User: The target is a histidine phosphatase family protein from Aliiglaciecola, or possibly one domain of it.

Target sequence: MIKLIFAALILLPINGYCYDLYLIRHFEKLSGGTDPGLTQQGQVRANALADYLLSKNIQHIYSTKYHRTKQTAQPFAQASGLEIQFYSPKQLATFAETIQSLQRNVLIVGHSNTTPSLVSLLGGASKKIDESEYGELFILQISEDKVETNSVMIPSK

Starting minibinder sequence: MSKKEIVEEYKKEAKEIFEEGEKDIKAYPKKERIYVLLYVEYEINDLKHDLKHNGVPKKDPEFKEFLKDVEKLYKKLIKKAKQ

The two are predicted to dock like this:
């Protein structure tokens, strides 16, 4: 019984795995104060992100521990029933290794500095995000052979 | 609040950001130090933006005072990151 089950597990094919990573800077934030949350426009964009992501078979949501990043992820977390897990924006190399070993469709919400760094660490083609730029969702399509980088603009209306 | 009082609150916040960065440099593997430094820079740039928005623009002596403080803190943090 046990030996037969073990042999059956060994015979399962190991195929090239494909998965998609969704990375985005938090949306429009309020000015001033400690740890400001999203503006009304930022909240509209967060709702639009949720609508976009519901068909993408996302299995995990990662965010830093700021109000603006959590609030960017929250509408999708609510709509999908997924919990928001946290990562440190100061340990990006370790986090990238975790994501690569997970090999699942995930949403990662970060900041204008950390999001391009993670895109690069994960093998994508990164670009700078200016502090006035919001809404660009980076999509890394990952296979054993390559990482393809695309993006879409999440609407503010 | 006066411009001087606003800047003193931002200097305090900047000091806390750099102190946390020093703790992270000590606690995390060497490969993470560049990402600690980049994140401290992000936090400080956010403070600069908020100072301008709260009535202390770049031309003001109070803003320049903030920059001098931050420069000293950067030098200390970078030195620690190289150890």
């Amino acid at each position: 019984m046990i030996k037969l089950i073990f042999a059956a597990l060994i015979l399962l094919p190991i195929n090239g795995y494909c998965y998609d990573l969704y990375l985005i800077r938090h949306f429009e934030k309020l000015s001033g104060g400690t740890d400001p949350g999203l503006t009304q426009q930022g909240q509209v964009r967060a709702n639009a992100l949720a609508d976009y992501l519901l068909s993408k078979n996302i299995q995990h949501i990662y965010s830093t521990k700021y109000h603006r990043t959590k609030q960017t992820a929250q509408p999708f977390a609510q709509a999908s029933g997924l919990e928001i897990q946290f990562y440190s924006p100061k340990q990006l190399a370790t986090f990238a290794e975790t994501i690569q070993s997970l090999q699942r469709n995930v949403l990662i919400v970060g900041h204008s500095n950390t999001t391009p760094s993670l895109v690069s660490l994960l093998g994508g083609a990164s670009k700078k995000i200016d502090e006035s730029e919001y809404g660009e969702l980076f999509i890394l399509q990952i296979s054993e052979d390559k990482v393809e980088t695309n993006s879409v603009m999440i609407p503010s209306k | 609040m006066s411009k001087k009082e606003i800047v003193e609150e931002y200097k305090k916040e900047a000091k806390e950001i750099f102190e946390e960065g020093e703790k992270d440099i000590k606690a995390y593997p060497k490969k993470e130090r560049i990402y600690v430094l980049l994140y401290v820079e992000y936090e400080i740039n956010d403070l600069k933006h908020d100072l301008k928005h709260n009535g202390v623009p770049k031309k003001d002596p109070e803003f320049k005072e903030f920059l001098k403080d931050v420069e000293k803190l950067y030098k200390k943090l970078i030195k620690k990151a190289k150890q």

All structures and effects on binding here are computational predictions, not measurements.

What happens when the binder takes Asp24→Val, Leu38→Gln and Tyr42→Glu?

Model: Computed binding goes down sharply, and the variant cannot be placed reliably on the target. In the starting binder, Asp24 forms a salt bridge with target Lys90, the backbone of Leu38 hydrogen-bonds to Asn113, and Tyr42 hydrogen-bonds to His26, Arg68 and His111. Valine cannot keep the salt bridge, and glutamate puts a charge in place of a ring, but their effects can't be separated. The starting sequence remains the working design.

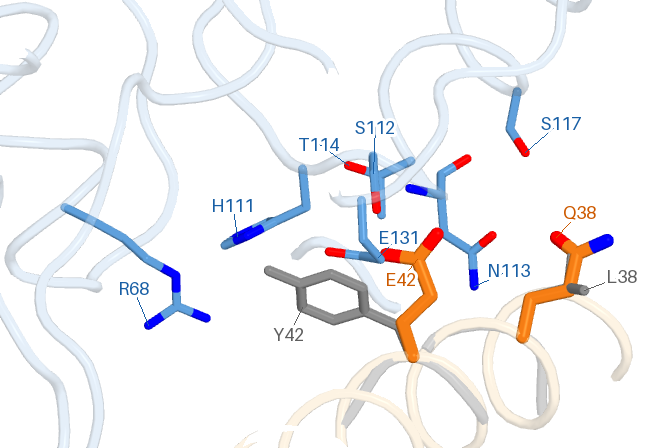
Tyr42→Glu and Leu38→Gln overlaid on the earlier pose near target Arg68, His111 and Asn113, with old side chains gray, new ones orange and target residues blue. The close-ups each come from a single predicted structure, whose polar contacts are dashed; the text counts only contacts that most of the models share.

User: What about Glu20→Lys with Tyr42→Phe?

Model: Computed binding goes down, with no dependable pose. Phenylalanine lacks the hydroxyl that Tyr42 uses for hydrogen bonding, while Glu20, which only grazes target Lys90, takes on that lysine's own charge. Either could hurt, and neither is kept.

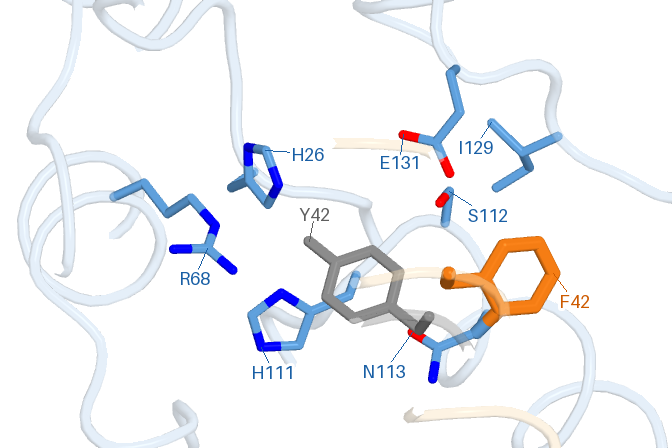
Tyr42→Phe beside target His26, Arg68 and His111.

User: And Asp24→Gly, Pro29→Glu and Tyr35→Phe?

Model: Computed binding goes a long way down, and the binder's position becomes uncertain. Glycine gives up the salt bridge to target Lys90 and may loosen the first helix. Pro29, in a loop, only brushes target Gln91, and Tyr35 rests against Leu92, Ala93 and Leu121. The cause isn't isolated, and the working design stands.

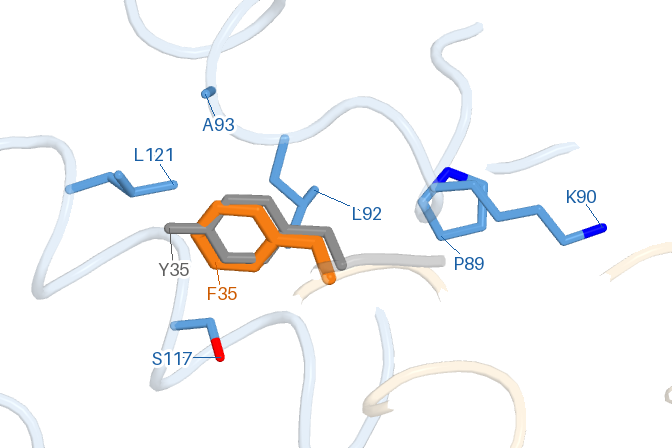
Tyr35→Phe among target Leu92, Ala93 and Leu121.

User: What does Glu32→Phe do alone?

Model: It sends computed binding down steeply, leaving no trustworthy pose. Glu32, in the binder's second helix, hydrogen-bonds to the backbone of target Leu92, Ala93 and Thr94, and to the Thr94 side chain. A carboxylate suits the exposed backbone amides at the start of a helix like this one. Phenylalanine cannot make those bonds, which probably explains the loss, so Glu32 stays.

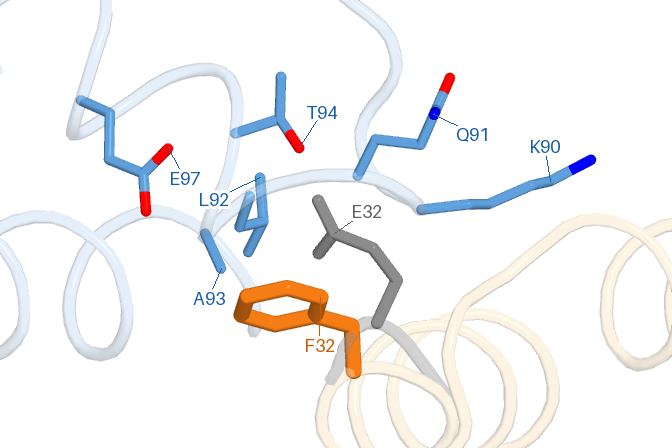
Glu32→Phe overlaid on the earlier pose beside target Leu92, Ala93 and Thr94.

User: How do Glu32→Met, Val36→Gln and Asp50→His fare?

Model: Computed binding goes far down, and no convincing complex emerges. Methionine has roughly glutamate's reach without its carboxylate. The binder also swaps the valine lying against target Lys90 for a polar residue and loses the acid paired with Lys29. All three may contribute, and all are discarded.

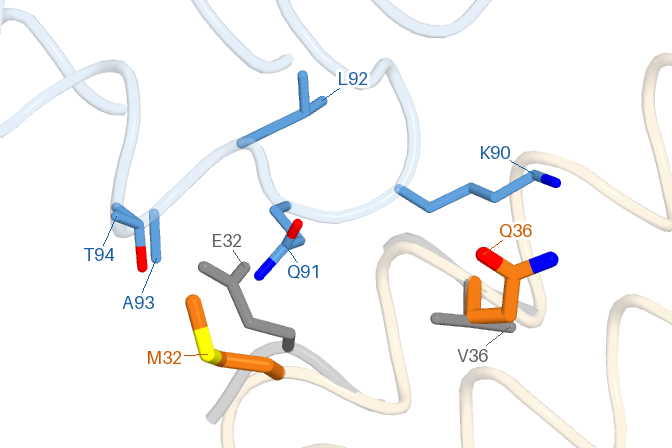
Glu32→Met and Val36→Gln overlaid on the earlier pose near target Lys90 through Thr94.

User: What comes of Glu13→Phe, Glu32→Asp and Asn54→Phe?

Model: Computed binding goes up, and this becomes the working design. Asp32 keeps the hydrogen bonds to target Leu92, Ala93 and Thr94 on a shorter side chain, which may hold the helices closer. Binder Lys31 now also touches Thr94, though Glu43 loses its hydrogen bond to target Tyr66. Neither new phenylalanine makes a consistent target contact here, but the gain can only be assigned to the three together.

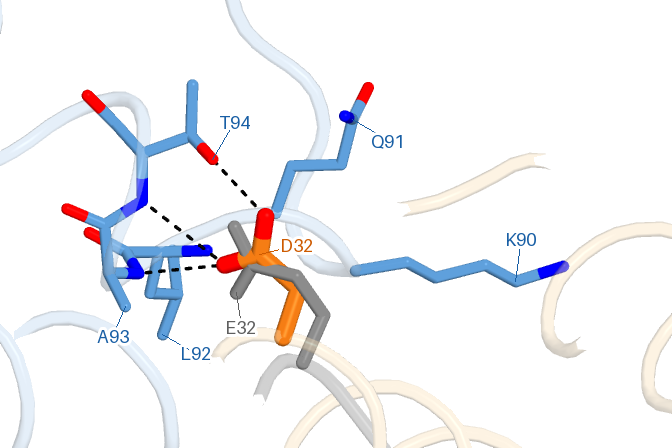
Glu32→Asp beside target Gln91, Leu92, Ala93 and Thr94.

User: What is the effect of Lys31→Arg?

Model: Computed binding goes down. Lys31 lies along target Ala93, Thr94 and Glu97, forming a salt bridge with the glutamate. Arginine keeps that bridge and the Ala93 contact, and hydrogen-bonds to Thr94, but no longer nestles against Thr94 or Glu97. Lysine's slimmer chain seems to fit this surface better, and it is retained.

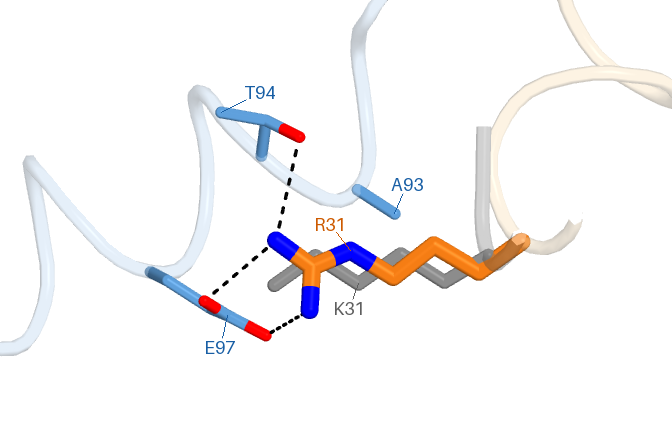
Lys31→Arg next to target Ala93, Thr94 and Glu97.

User: Suppose the step is Asp24→Glu, Asp32→Lys and Tyr39→Trp?

Model: Down goes computed binding, by a wide margin and without a reliable pose. Lysine at 32 brings a positive charge to backbone amides that favor an acceptor. Tryptophan may crowd the space Tyr39 fills between target Tyr66, Pro89 and Lys90, while Glu24 lengthens the acid paired with Lys90. These are untested explanations, and the working design is unchanged.

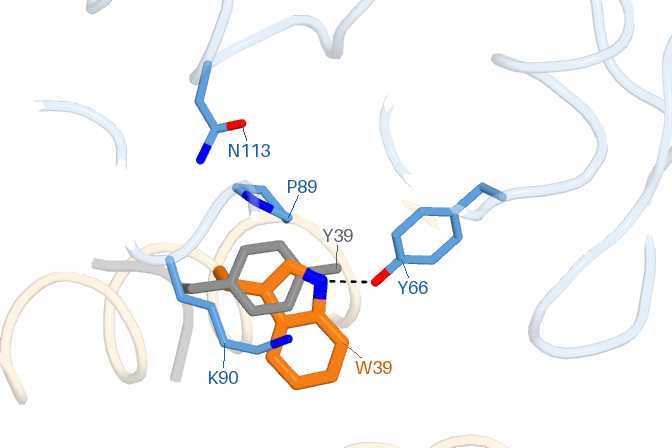
Tyr39→Trp near target Tyr66, Pro89 and Lys90.

User: And Asp32→Glu, Tyr39→Leu and Tyr42→Asp?

Model: With these, computed binding goes down. Glu32 bonds to target Thr94 but misses the backbone, and binder Lys31 slips off Ala93 and Thr94. Leu39 reaches Pro89 and Lys90 but not Tyr66. Asp42 hydrogen-bonds to Ser112 yet sits near the like charge of Glu131. New bonds from binder Glu41 to target Asn113 and Glu43 to Tyr66 apparently don't compensate, so the set is dropped.

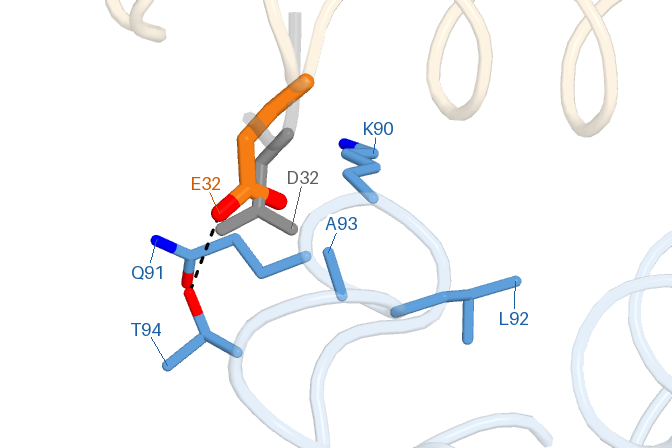
Asp32→Glu beside target Gln91 through Thr94.

User: What about Tyr28→Leu, Pro29→Ser and Tyr35→Phe?

Model: Computed binding goes down, so none carries forward. Leu28 still touches target Lys90 and Gln91, Ser29 loses proline's faint contacts, and Phe35 trades Lys90 for Ser117 while staying against Leu92, Ala93 and Leu121. Binder Tyr42 and Glu43 even gain hydrogen bonds, so the contacts don't readily explain the result. A floppier loop without proline is one possibility.

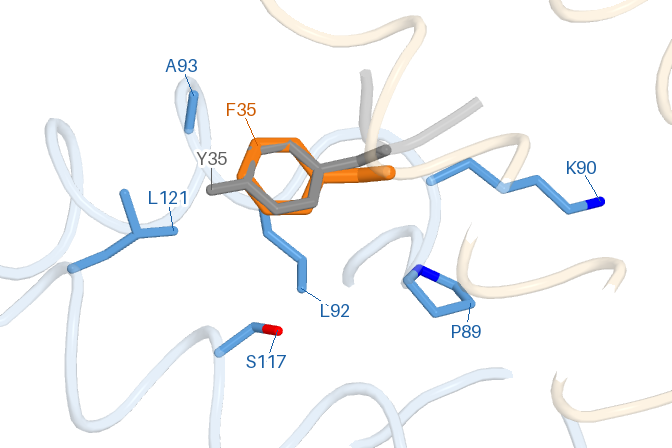
Tyr35→Phe with target Lys90, Leu92, Ala93, Ser117 and Leu121.

User: How does Tyr39→Phe do by itself?

Model: Computed binding goes up strongly, giving a new working design. Tyr39, midway along the second helix, hydrogen-bonds to target Tyr66 and touches Pro89 and Lys90. Phe39 loses that bond but stays against all three and also reaches His111 and Thr114, while binder Glu43 regains its bond to Tyr66. The likely lesson is that a plain ring settles better into this pocket, and a neighbor can satisfy Tyr66 instead.

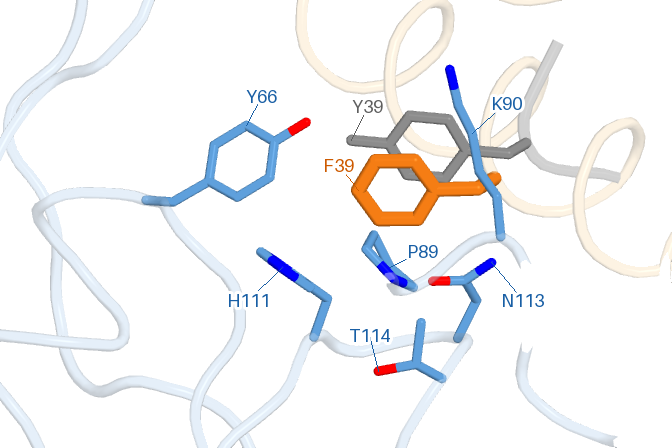
Tyr39→Phe among target Tyr66, Pro89, Lys90, His111 and Thr114.

User: What follows from Tyr28→Trp with Tyr42→Asp?

Model: Computed binding goes down heavily. Trp28 keeps target Gln91 but loses Lys90. In the working design, Tyr42 hydrogen-bonds to His26, Arg68 and His111, whereas Asp42 bonds to Ser112 and again lies near Glu131, where repulsion is plausible. Binder Asp46 switches from target Lys29 to Arg68, and Glu43 lets go of Tyr66. Either mutation could be responsible, and both are set aside.

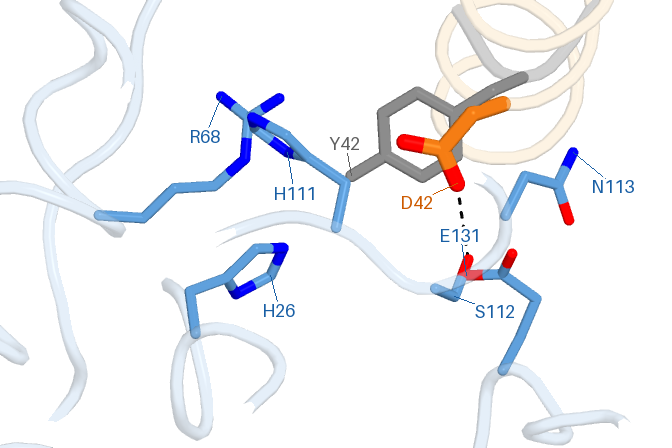
Tyr42→Asp near target Arg68, His111, Ser112 and Glu131.

User: And Tyr42→Asn with Leu47→Phe?

Model: This pair makes computed binding go up and joins the working design. Asn42 gives up tyrosine's hydrogen bonds, instead bonding to target Ser112 and resting on Asn113, as aspartate does but with no charge to repel Glu131. Phe47 reaches Thr34, where leucine had no lasting contact. Binder Tyr10 and Phe13 now engage target Gly33, and Asp46 moves from Lys29 to Arg68. The broader hold on this target loop may matter as much as the asparagine.

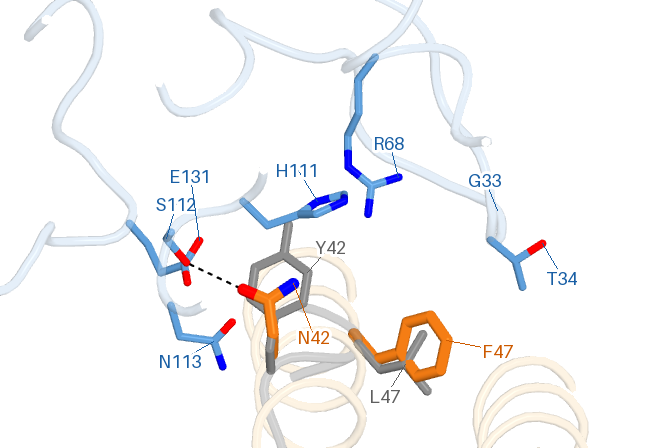
Tyr42→Asn and Leu47→Phe with target Gly33, Thr34, Ser112, Asn113 and Glu131.

User: What do Pro29→Asp and Val70→Ala do?

Model: Computed binding holds about level. Pro29 only skims target Gln91 and Thr94, and aspartate makes no regular contact. Position 70, in the third helix, stays clear of the target with either residue. So proline is not essential in this loop, although the working design keeps both originals.

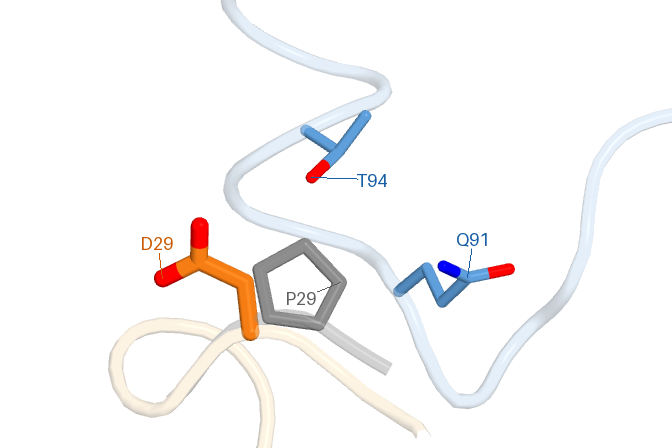
Pro29→Asp near target Gln91 and Thr94.

User: How about Asp32→Ser, Phe39→Asp and Glu43→Gln?

Model: Computed binding goes down a great deal. Ser32 loses the bonds to target Leu92, Ala93 and Thr94, and Asp39 keeps only Pro89 and Lys90 from the ring's pocket. Gln43 does hydrogen-bond to Tyr66, but binder Tyr10 releases Gly33 and Lys31 leaves Ala93 and Thr94. Weakening two anchors together probably outweighs the new contacts, and the set is not adopted.

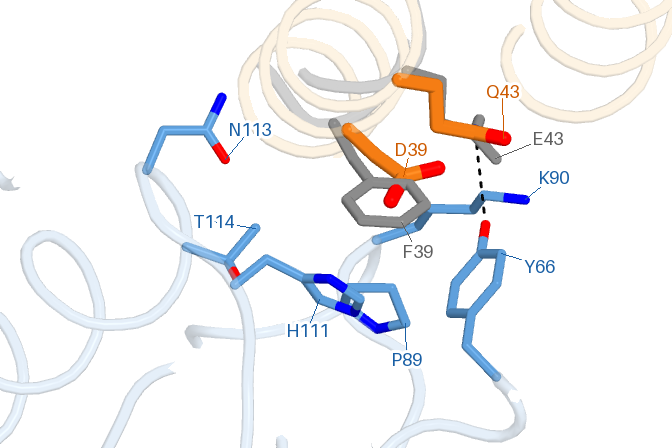
Phe39→Asp and Glu43→Gln near target Tyr66, Pro89, Lys90 and His111.

User: What happens with Leu37→Pro?

Model: Computed binding is essentially unchanged. Neither residue engages the target, though binder Tyr35 loses touch with target Ser117. Proline usually strains a helix, so this tolerance says little about how well the real protein would fold. Leu37 stays.

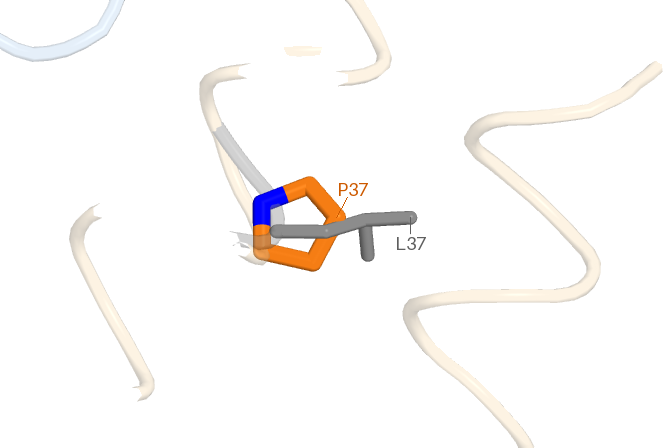
Leu37→Pro, with no target residue close enough to draw.

User: And Tyr10→Val with Tyr28→Thr?

Model: Computed binding goes down substantially, and the working design stands. Val10 cannot make tyrosine's hydrogen bond to the backbone of target Gly33, and Thr28 falls short of Lys90 and Gln91. Binder Lys31 also comes away from Ala93 and Thr94, and Asp32 loses its bond to Leu92. Shortening both residues seems to loosen both ends of the interface.

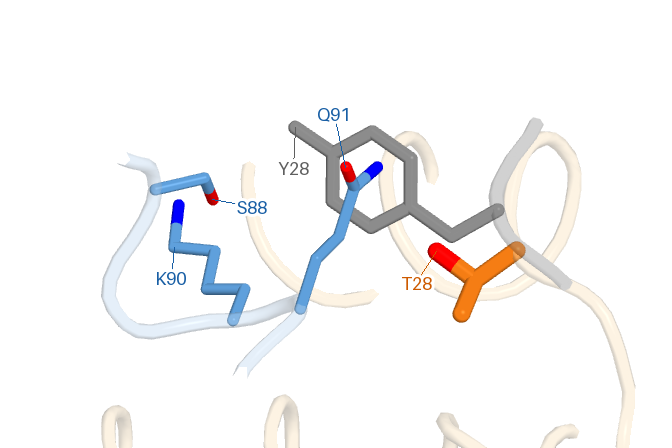
Tyr28→Thr near target Ser88, Lys90 and Gln91.

User: Which design comes out best overall?

Model: The one carrying Glu13→Phe, Glu32→Asp, Tyr39→Phe, Tyr42→Asn, Leu47→Phe and Asn54→Phe. Its computed binding is far above the start's, and its interface is predicted with confidence.

Final sequence: MSKKEIVEEYKKFAKEIFEEGEKDIKAYPKKDRIYVLLFVENEINDFKHDLKHFGVPKKDPEFKEFLKDVEKLYKKLIKKAKQ

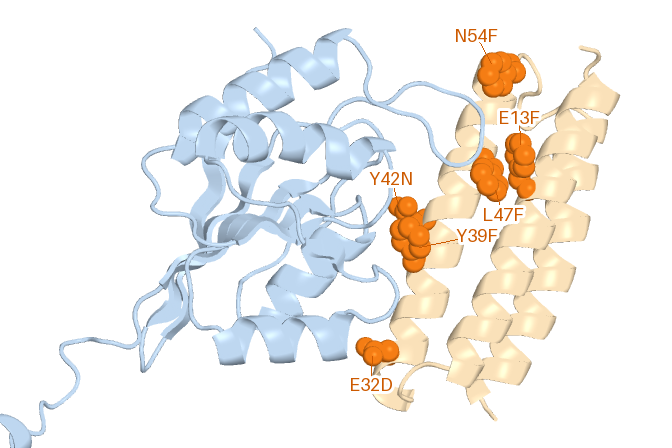
The final complex, with the target pale blue, the binder pale orange and side chains that differ from the start as orange spheres.

User: So what does this target want from a binder?

Model: The predictions favor an interface built around the binder's second helix, and single mutations give the clearest evidence at three positions. Position 39 wants phenylalanine in the pocket formed by target Tyr66, Pro89, Lys90, His111 and Thr114. Position 32 wants a carboxylate, with aspartate in the best design, facing the backbone of Leu92 through Thr94. Position 31 prefers lysine to arginine beside Glu97.

Less certain, because they change only in combination, are an acid at 24 and tyrosine at 28 against target Lys90, tyrosine at 35 against Leu92 and Leu121, and a neutral hydrogen-bonding residue at 42, such as asparagine beside Ser112. In the final model, aromatic residues at 10, 13, 47 and 54 also line the target loop from Ser31 to Thr34.

The predictions argue against losing the acid at 32 or restoring the hydroxyl at 39. More tentatively, they disfavor tryptophan or non-aromatic residues at 39, an acid at 42 near target Glu131, and shorter side chains at 10 and 28.